The target is a CopC domain-containing protein from Halomonadaceae, possibly a single domain of it. Its binding site is a patch of β-strands and neighbouring loops.

Target sequence: MVALVLALSLLSQTLWAHAHITDTHPPDGALLEQAPDTLVLQFDSPIRITQFDVSGPQGAVELSEDPTGPLAEEHTAMPAAALKAGDYQVVWRGIAEDGHTMSGDYRFTIQE

The starting design was a helical minibinder of 76 residues: SNAARRAAATQEMADLLLDYGQKYADREGYADIFRETIRRLDLLKADDGLNADQFKRKLRKIRDDFLRAVEEMLAQ

A model of the two together, with the target as the first chain:
Amino acid sequence: MVALVLALSLLSQTLWAHAHITDTHPPDGALLEQAPDTLVLQFDSPIRITQFDVSGPQGAVELSEDPTGPLAEEHTAMPAAALKAGDYQVVWRGIAEDGHTMSGDYRFTIQE
Amino acid sequence: SNAARRAAATQEMADLLLDYGQKYADREGYADIFRETIRRLDLLKADDGLNADQFKRKLRKIRDDFLRAVEEMLAQ
Repeated sequence: MVALVLALSLLSQTLWAHAHITDTHPPDGALLEQAPDTLVLQFDSPIRITQFDVSGPQGAVELSEDPTGPLAEEHTAMPAAALKAGDYQVVWRGIAEDGHTMSGDYRFTIQE
Repeated sequence: SNAARRAAATQEMADLLLDYGQKYADREGYADIFRETIRRLDLLKADDGLNADQFKRKLRKIRDDFLRAVEEMLAQ
């Protein structure tokens, strides 16, 4: 029993061959009283962000993002203007050091 | 503007690398081709002395070399 459980655990770990997002700012699903000044992705290993799209109540949010930016565990973006109240979605894509691709999204809401 | 044209060309290359990574990243040899391509792209992006046309010509060379290297990998 113990040997089988340990073997399954090791097999599960071998299925994780690429970077995983570990945190976002704002946190996914957050309800905020104030607009954030920055948007942040955190990963458990280095990744290059090649797409970082923000949408909100007035449509696409203008940001600055280098499509072949630095290989890093943390990536920060800044809105061009203060974000208004409403619902937001961030969609991102990236490429690991060895060329494997990854993508995800997260959401937050700015109240009032 | 020169910055906007460089950004647009850079995005085209990033889209190519996303597409090729989805297709070929598990193939033997791809990681080395990708690392070399990224090394060249990083050097190109750091070259502040280039105008938009010079930047696009150098970027096109990097793209063409990447595509050729992947074709050679796939032919093996």

On the target, Thr50, Ile95 and Thr101 offered a packing surface, flanked by Arg48 and Arg93 and by an acidic turn at Glu97 and Asp98. The binder met this site with its first two helices and the loop between them. All structures and binding changes here were computed, not measured. Each variant was made from, and compared with, the best design so far, the incumbent.

## Position 31

Leucine in place of Ala31, in helix 2, was predicted to diminish binding severely. The alanine had rested against the target's Asp98, whereas the variant could not be placed reliably on the target. There may be too little room beside the turn for a larger side chain.

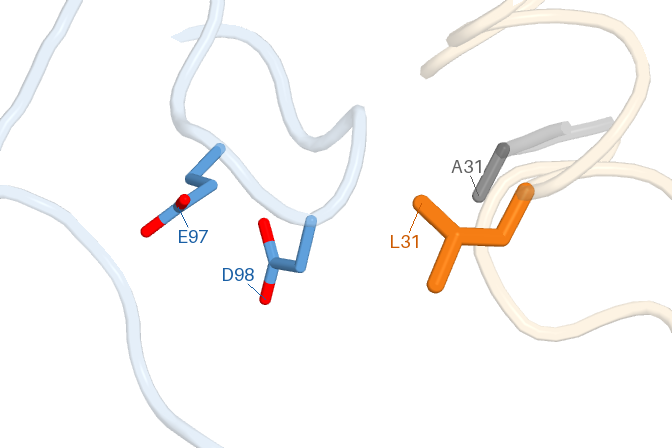
Leucine in place of Ala31 near Glu97 and Asp98, with the old side chain gray, the new one orange and target residues blue. These views use one predicted model apiece and draw its polar contacts as dashes; some don't hold up in repeat predictions, and the text doesn't count them.

## Position 45

Asparagine in place of Lys45, further along helix 2, diminished predicted binding. The lysine had only grazed the target's Gly69, and asparagine made no lasting contact. The binder's Arg35 also lost its packing and salt bridge with Glu97, so the cost may have been indirect.

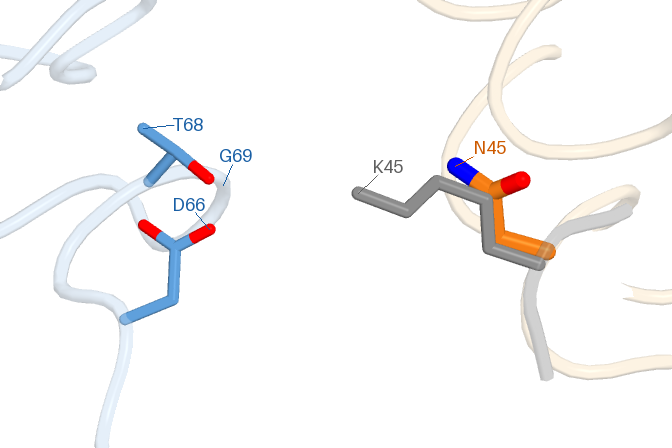
Asparagine in place of Lys45, with the target's Asp66, Thr68 and Gly69.

## Position 35

With asparagine in place of Arg35 in helix 2, binding was predicted to diminish sharply. Arginine had lain against the target's Glu97 and paired with its charge. A short, neutral amide cannot form that salt bridge, which may be why no dependable binding mode emerged.

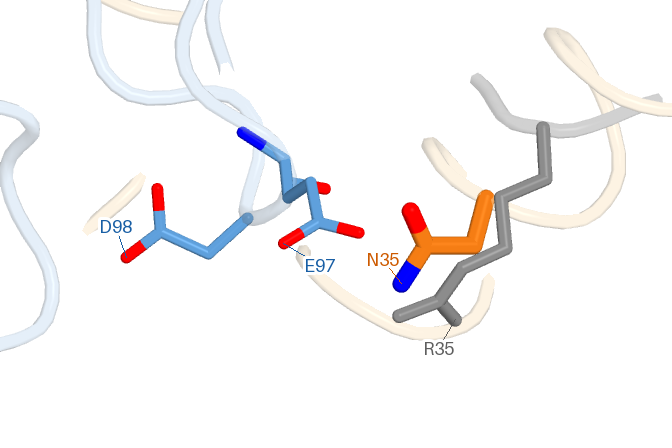
Asparagine in place of Arg35, beside the target's Glu97 and Asp98.

## Position 11

Glutamate in place of Gln11, in helix 1, was predicted to diminish binding. Glutamine had hydrogen-bonded to the backbone of the target's Thr50. Glutamate held no steady contact, perhaps because a carboxylate lacks the amide's hydrogen-bond donor. The binder's Ala14 also came away from Thr50, and its Leu18 from Arg93.

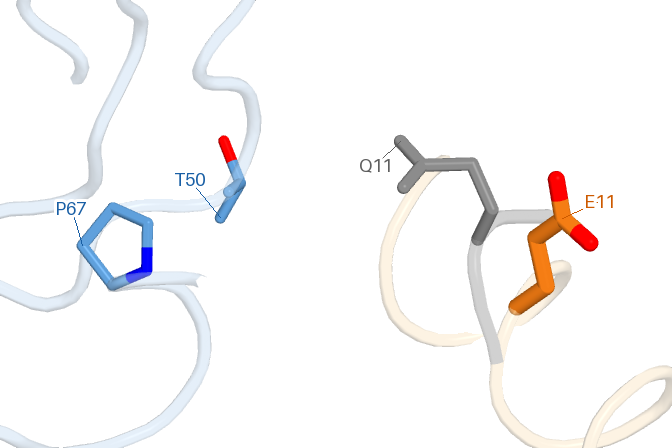
Glutamate in place of Gln11, with the target's Thr50 and Pro67.

## Position 34

Predicted binding was greatly diminished by glutamate in place of Phe34. From helix 2, the ring had covered the target's Ile95, Glu97, Asp98 and Gly99; without it, the binder's placement was uncertain. Losing a broad nonpolar face and bringing negative charge to an acidic turn probably both hurt.

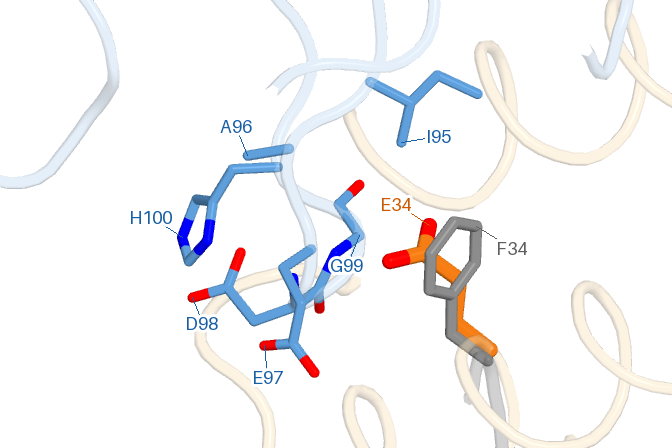
Glutamate in place of Phe34, overlaid on the earlier design's pose, with target residues Ile95 to His100.

## Positions 31 and 42

Histidine in place of Ala31, together with glutamate in place of Asp42, was predicted to diminish binding severely. In the incumbent, these helix 2 residues touched the target's Asp98 and formed a salt bridge with its Arg48, respectively. The variant gave no trustworthy complex. Crowding at 31 would fit the leucine result, but the two effects could not be separated.

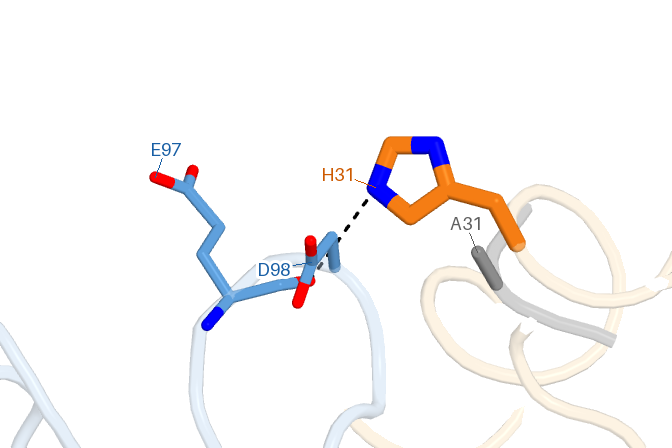
Histidine in place of Ala31, beside the target's Glu97 and Asp98.

## Position 14

Tryptophan in place of Ala14, in helix 1, was predicted to boost binding, and this variant became the incumbent. Alanine had reached only the target's Thr50, while the indole spread onto Arg48 and Gly69 as well. The added surface apparently outweighed the loss of packing between the binder's Arg35 and Glu97, whose salt bridge survived.

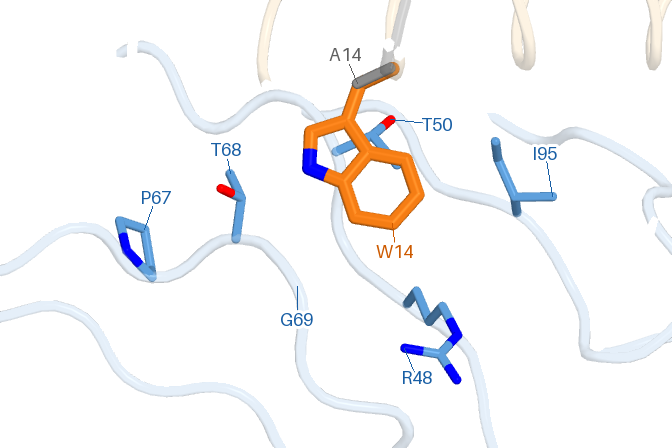
Tryptophan in place of Ala14, among target residues including Arg48, Thr50, Thr68 and Gly69.

## Position 22

On the new Trp14 background, valine in place of Gln22 diminished predicted binding. Both side chains merely brushed the target's Thr101, so the contacts did not explain the result. One possibility is that β-branched valine suited helix 1 less well.

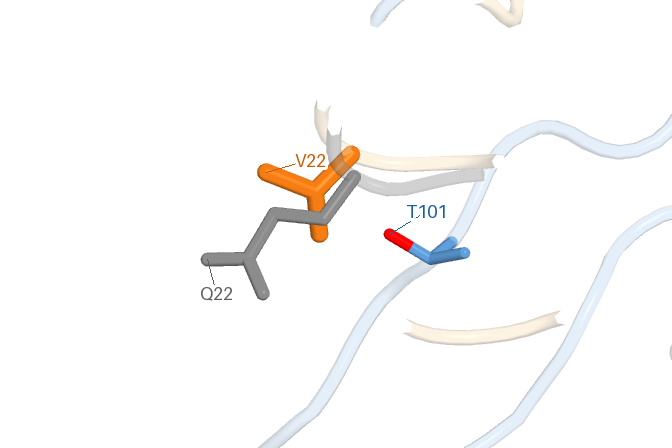
Valine in place of Gln22, next to the target's Thr101.

## Positions 14 and 17

Isoleucine in place of Trp14 and phenylalanine in place of Leu17 were together predicted to diminish binding. Isoleucine kept the target's Thr50 but lost Arg48 and Gly69, and residue 17 still only skimmed Ile95 and Thr101. Elsewhere in helix 1, Gln11 and Leu18 both lost hold of Thr50. The smaller side chain at 14 was the likelier cause, though it was not tested alone.

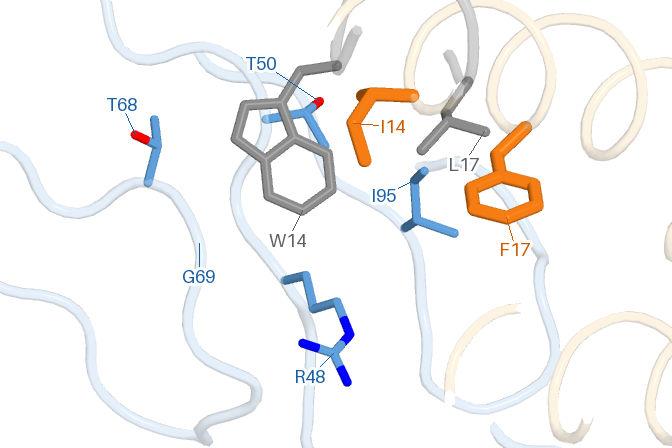
Isoleucine in place of Trp14 and phenylalanine in place of Leu17, with the target's Arg48, Thr50, Gly69 and Ile95.

## Positions 18 and 21

Glutamine in place of Leu18, with leucine in place of Gly21, was predicted to diminish binding greatly. From helix 1, Leu18 had nestled among the target's Thr50, Arg93, Ile95 and Thr101, while Gly21 lightly touched Gly99 and Thr101. The variant had no convincing docked arrangement. A polar amide on that packing surface, new bulk at 21, or both could have been responsible.

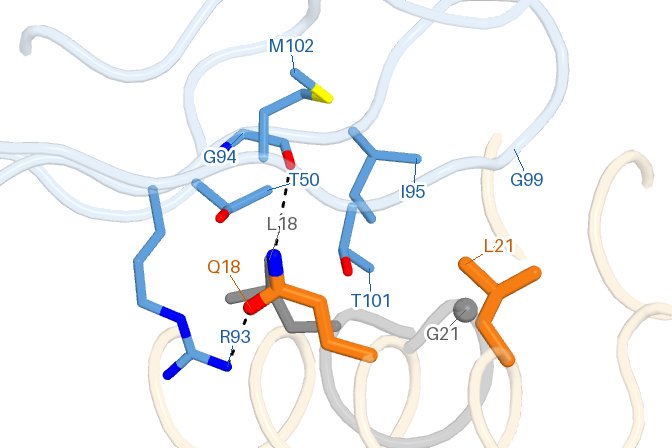
Glutamine in place of Leu18 and leucine in place of Gly21, with the target's Thr50, Arg93, Ile95, Gly99 and Thr101.

## Positions 25 and 30

Binding was predicted to diminish steeply with glycine in place of Ala25 and serine in place of Tyr30. Ala25, in the binder's loop, had leaned on the target's His100, and Tyr30, in helix 2, on Gly99. No reliable complex was obtained. Both mutations removed packing surface, and glycine may also have loosened the loop.

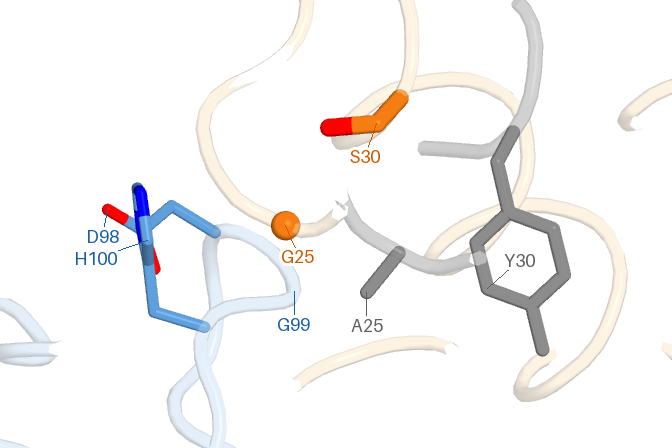
Glycine in place of Ala25 and serine in place of Tyr30, near the target's Asp98, Gly99 and His100.

## Positions 34 and 35

Serine in place of Phe34, combined with tyrosine in place of Arg35, severely diminished predicted binding. The pair removed both the ring lying over the target's Ile95 and acidic turn and the charge that engaged Glu97. The binder's position became uncertain, as it had when either residue was replaced earlier.

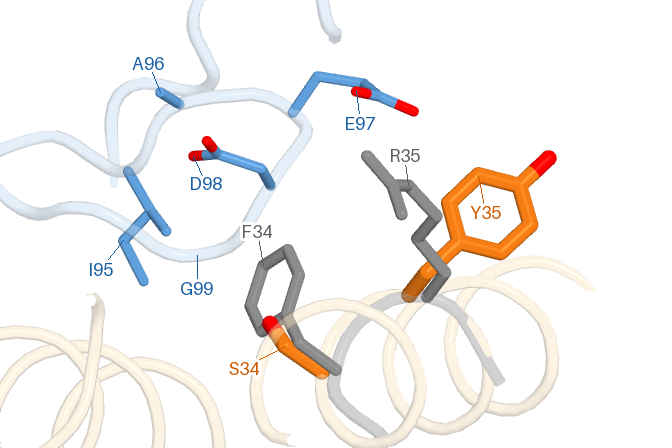
Serine in place of Phe34 and tyrosine in place of Arg35, overlaid on the earlier design's pose, with target residues Ile95 to Gly99.

## Positions 18 and 38

Tryptophan in place of Leu18, with methionine in place of Ile38, was predicted to boost binding, and both were carried forward in a new incumbent. Trp18 kept the target's Arg93 and Thr101, gave up Thr50 and Ile95, and reached Ser103. An indole offers a broad face to an arginine side chain, which could have helped. Met38, in helix 2, lay against Arg48 as isoleucine had, and the binder's Trp14 gained a hydrogen bond to Thr68.

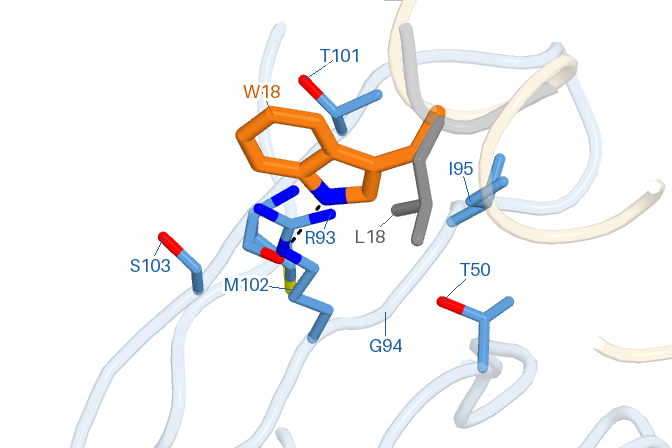
Tryptophan in place of Leu18, among target residues including Arg93, Thr101 and Ser103.

## Position 38

Isoleucine in place of Met38 left predicted binding essentially unchanged, so the incumbent kept methionine. Either residue packed against the target's Arg48. The binder's Arg35 regained its packing with Glu97, while Trp14 lost its hydrogen bond to Thr68. Because this reversion retained Trp18, it pointed to that tryptophan as the main source of the preceding gain.

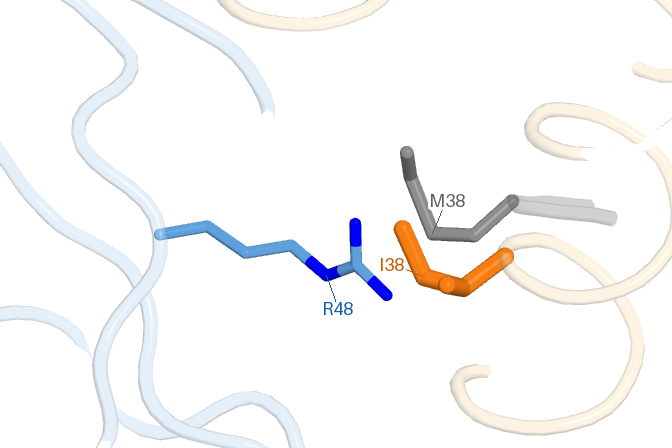
Isoleucine in place of Met38, beside the target's Arg48.

## Positions 18 and 35

Aspartate in place of Trp18 and asparagine in place of Arg35 were predicted to diminish binding sharply. Asp18 hydrogen-bonded to the target's Thr50 and touched Arg93 and Ile95, while Asn35 traded the Glu97 salt bridge for a hydrogen bond to that residue's backbone. The binder's Trp14 lost Thr68 and Phe34 lost Asp98, although its Asp26 gained packing with His100. The new contacts presumably could not make up for the missing indole and charge pair.

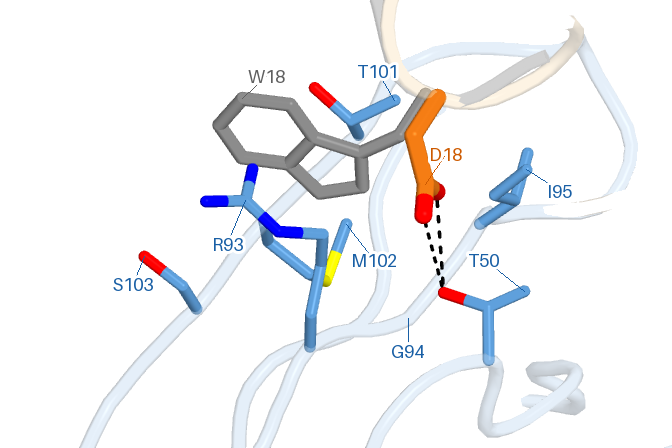
Aspartate in place of Trp18, among target residues including Thr50, Arg93 and Ile95.

## Positions 34 and 38

With leucine in place of Phe34 and isoleucine in place of Met38, predicted binding diminished. Of the ring's target partners, leucine retained only Gly99, and the binder's Arg35 lost its salt bridge. New contacts from Trp18 to the target's Gly94 backbone and from Asp26 to His100 did not compensate. Ile38 still met Arg48 and had been neutral alone, so the loss probably arose at 34, where hydrophobicity alone seemed insufficient.

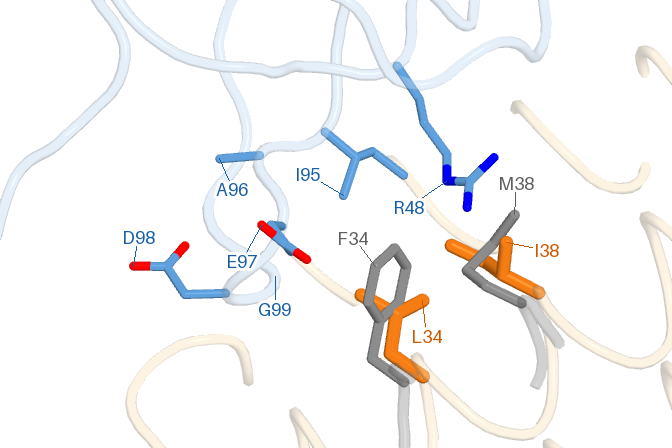
Leucine in place of Phe34 and isoleucine in place of Met38, with the target's Arg48 and Ile95 to Gly99.

## Positions 18 and 38 again

Proline in place of Trp18, with aspartate in place of Met38, was predicted to diminish binding greatly. Proline touched the target's Ile95 and Thr101 but not Arg93 or Ser103. The binder's Trp14 lost Thr68 and Gly69, and Phe34 lost Asp98. Asp38 did form a salt bridge with the target's Arg48 and touch Leu71, and the binder's Lys45 paired with Asp66. Proline may have distorted helix 1, but neither mutation was isolated.

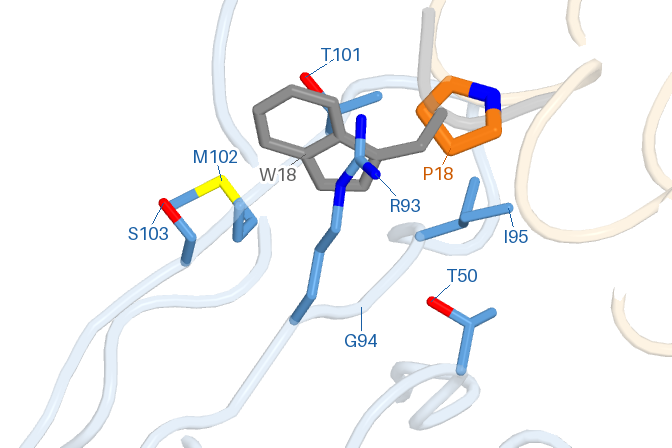
Proline in place of Trp18, among target residues including Arg93, Ile95, Thr101 and Ser103.

## Positions 35 and 42

Glutamate in place of both Arg35 and Asp42 was predicted to diminish binding. Glu42 preserved the salt bridge to the target's Arg48, whereas Glu35 made only glancing contact with Glu97 and Asp98. The binder's Trp14 also lost its bond to Thr68. Charge reversal beside the acidic turn was the more plausible cause, although a contribution from position 42 could not be excluded.

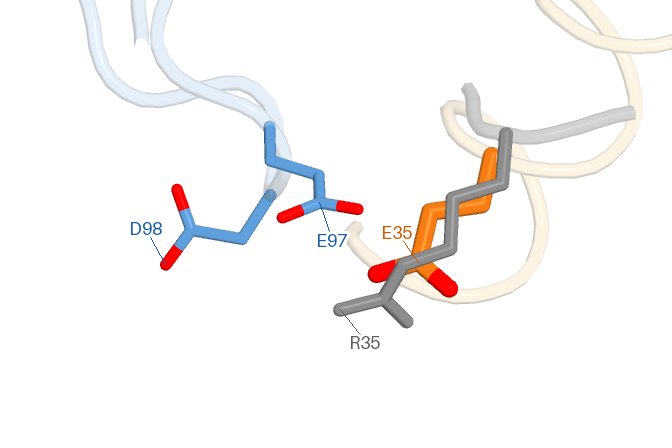
Glutamate in place of Arg35, beside the target's Glu97 and Asp98.

## What the target wants

The best design carried tryptophan in place of both Ala14 and Leu18, and methionine in place of Ile38. Together, these were predicted to boost binding greatly over the start.

Its sequence: SNAARRAAATQEMWDLLWDYGQKYADREGYADIFRETMRRLDLLKADDGLNADQFKRKLRKIRDDFLRAVEEMLAQ

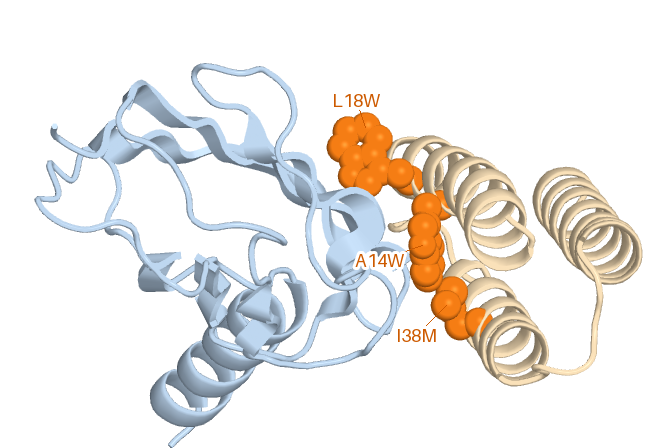
The whole final complex, with the target pale blue, the binder pale orange and the side chains that differ from the start as orange spheres.

On helix 1, the predictions favored large aromatics: Trp14 over the target's Thr50 and the loop at Thr68 and Gly69, and Trp18 over Arg93, Thr101 and Ser103. They also preferred glutamine at 11, bonded to the Thr50 backbone.

On helix 2, they favored a small residue at 31, an aromatic ring at 34 and arginine at 35, all facing the target's acidic turn. Opposite the target's Arg48, methionine and isoleucine served about equally at 38, with an acidic partner at 42. The binder's Gln22, Ala25, Tyr30 and Lys45 were best retained, although Ala25 and Tyr30 were only changed together.

The predictions argued against negative charge at 11, 34 or 35, added bulk at 31, and smaller side chains at 14 or 34. Polar residues and proline at 18 also fared poorly, always alongside another mutation. New hydrogen bonds or salt bridges did not rescue variants that had given up aromatic packing.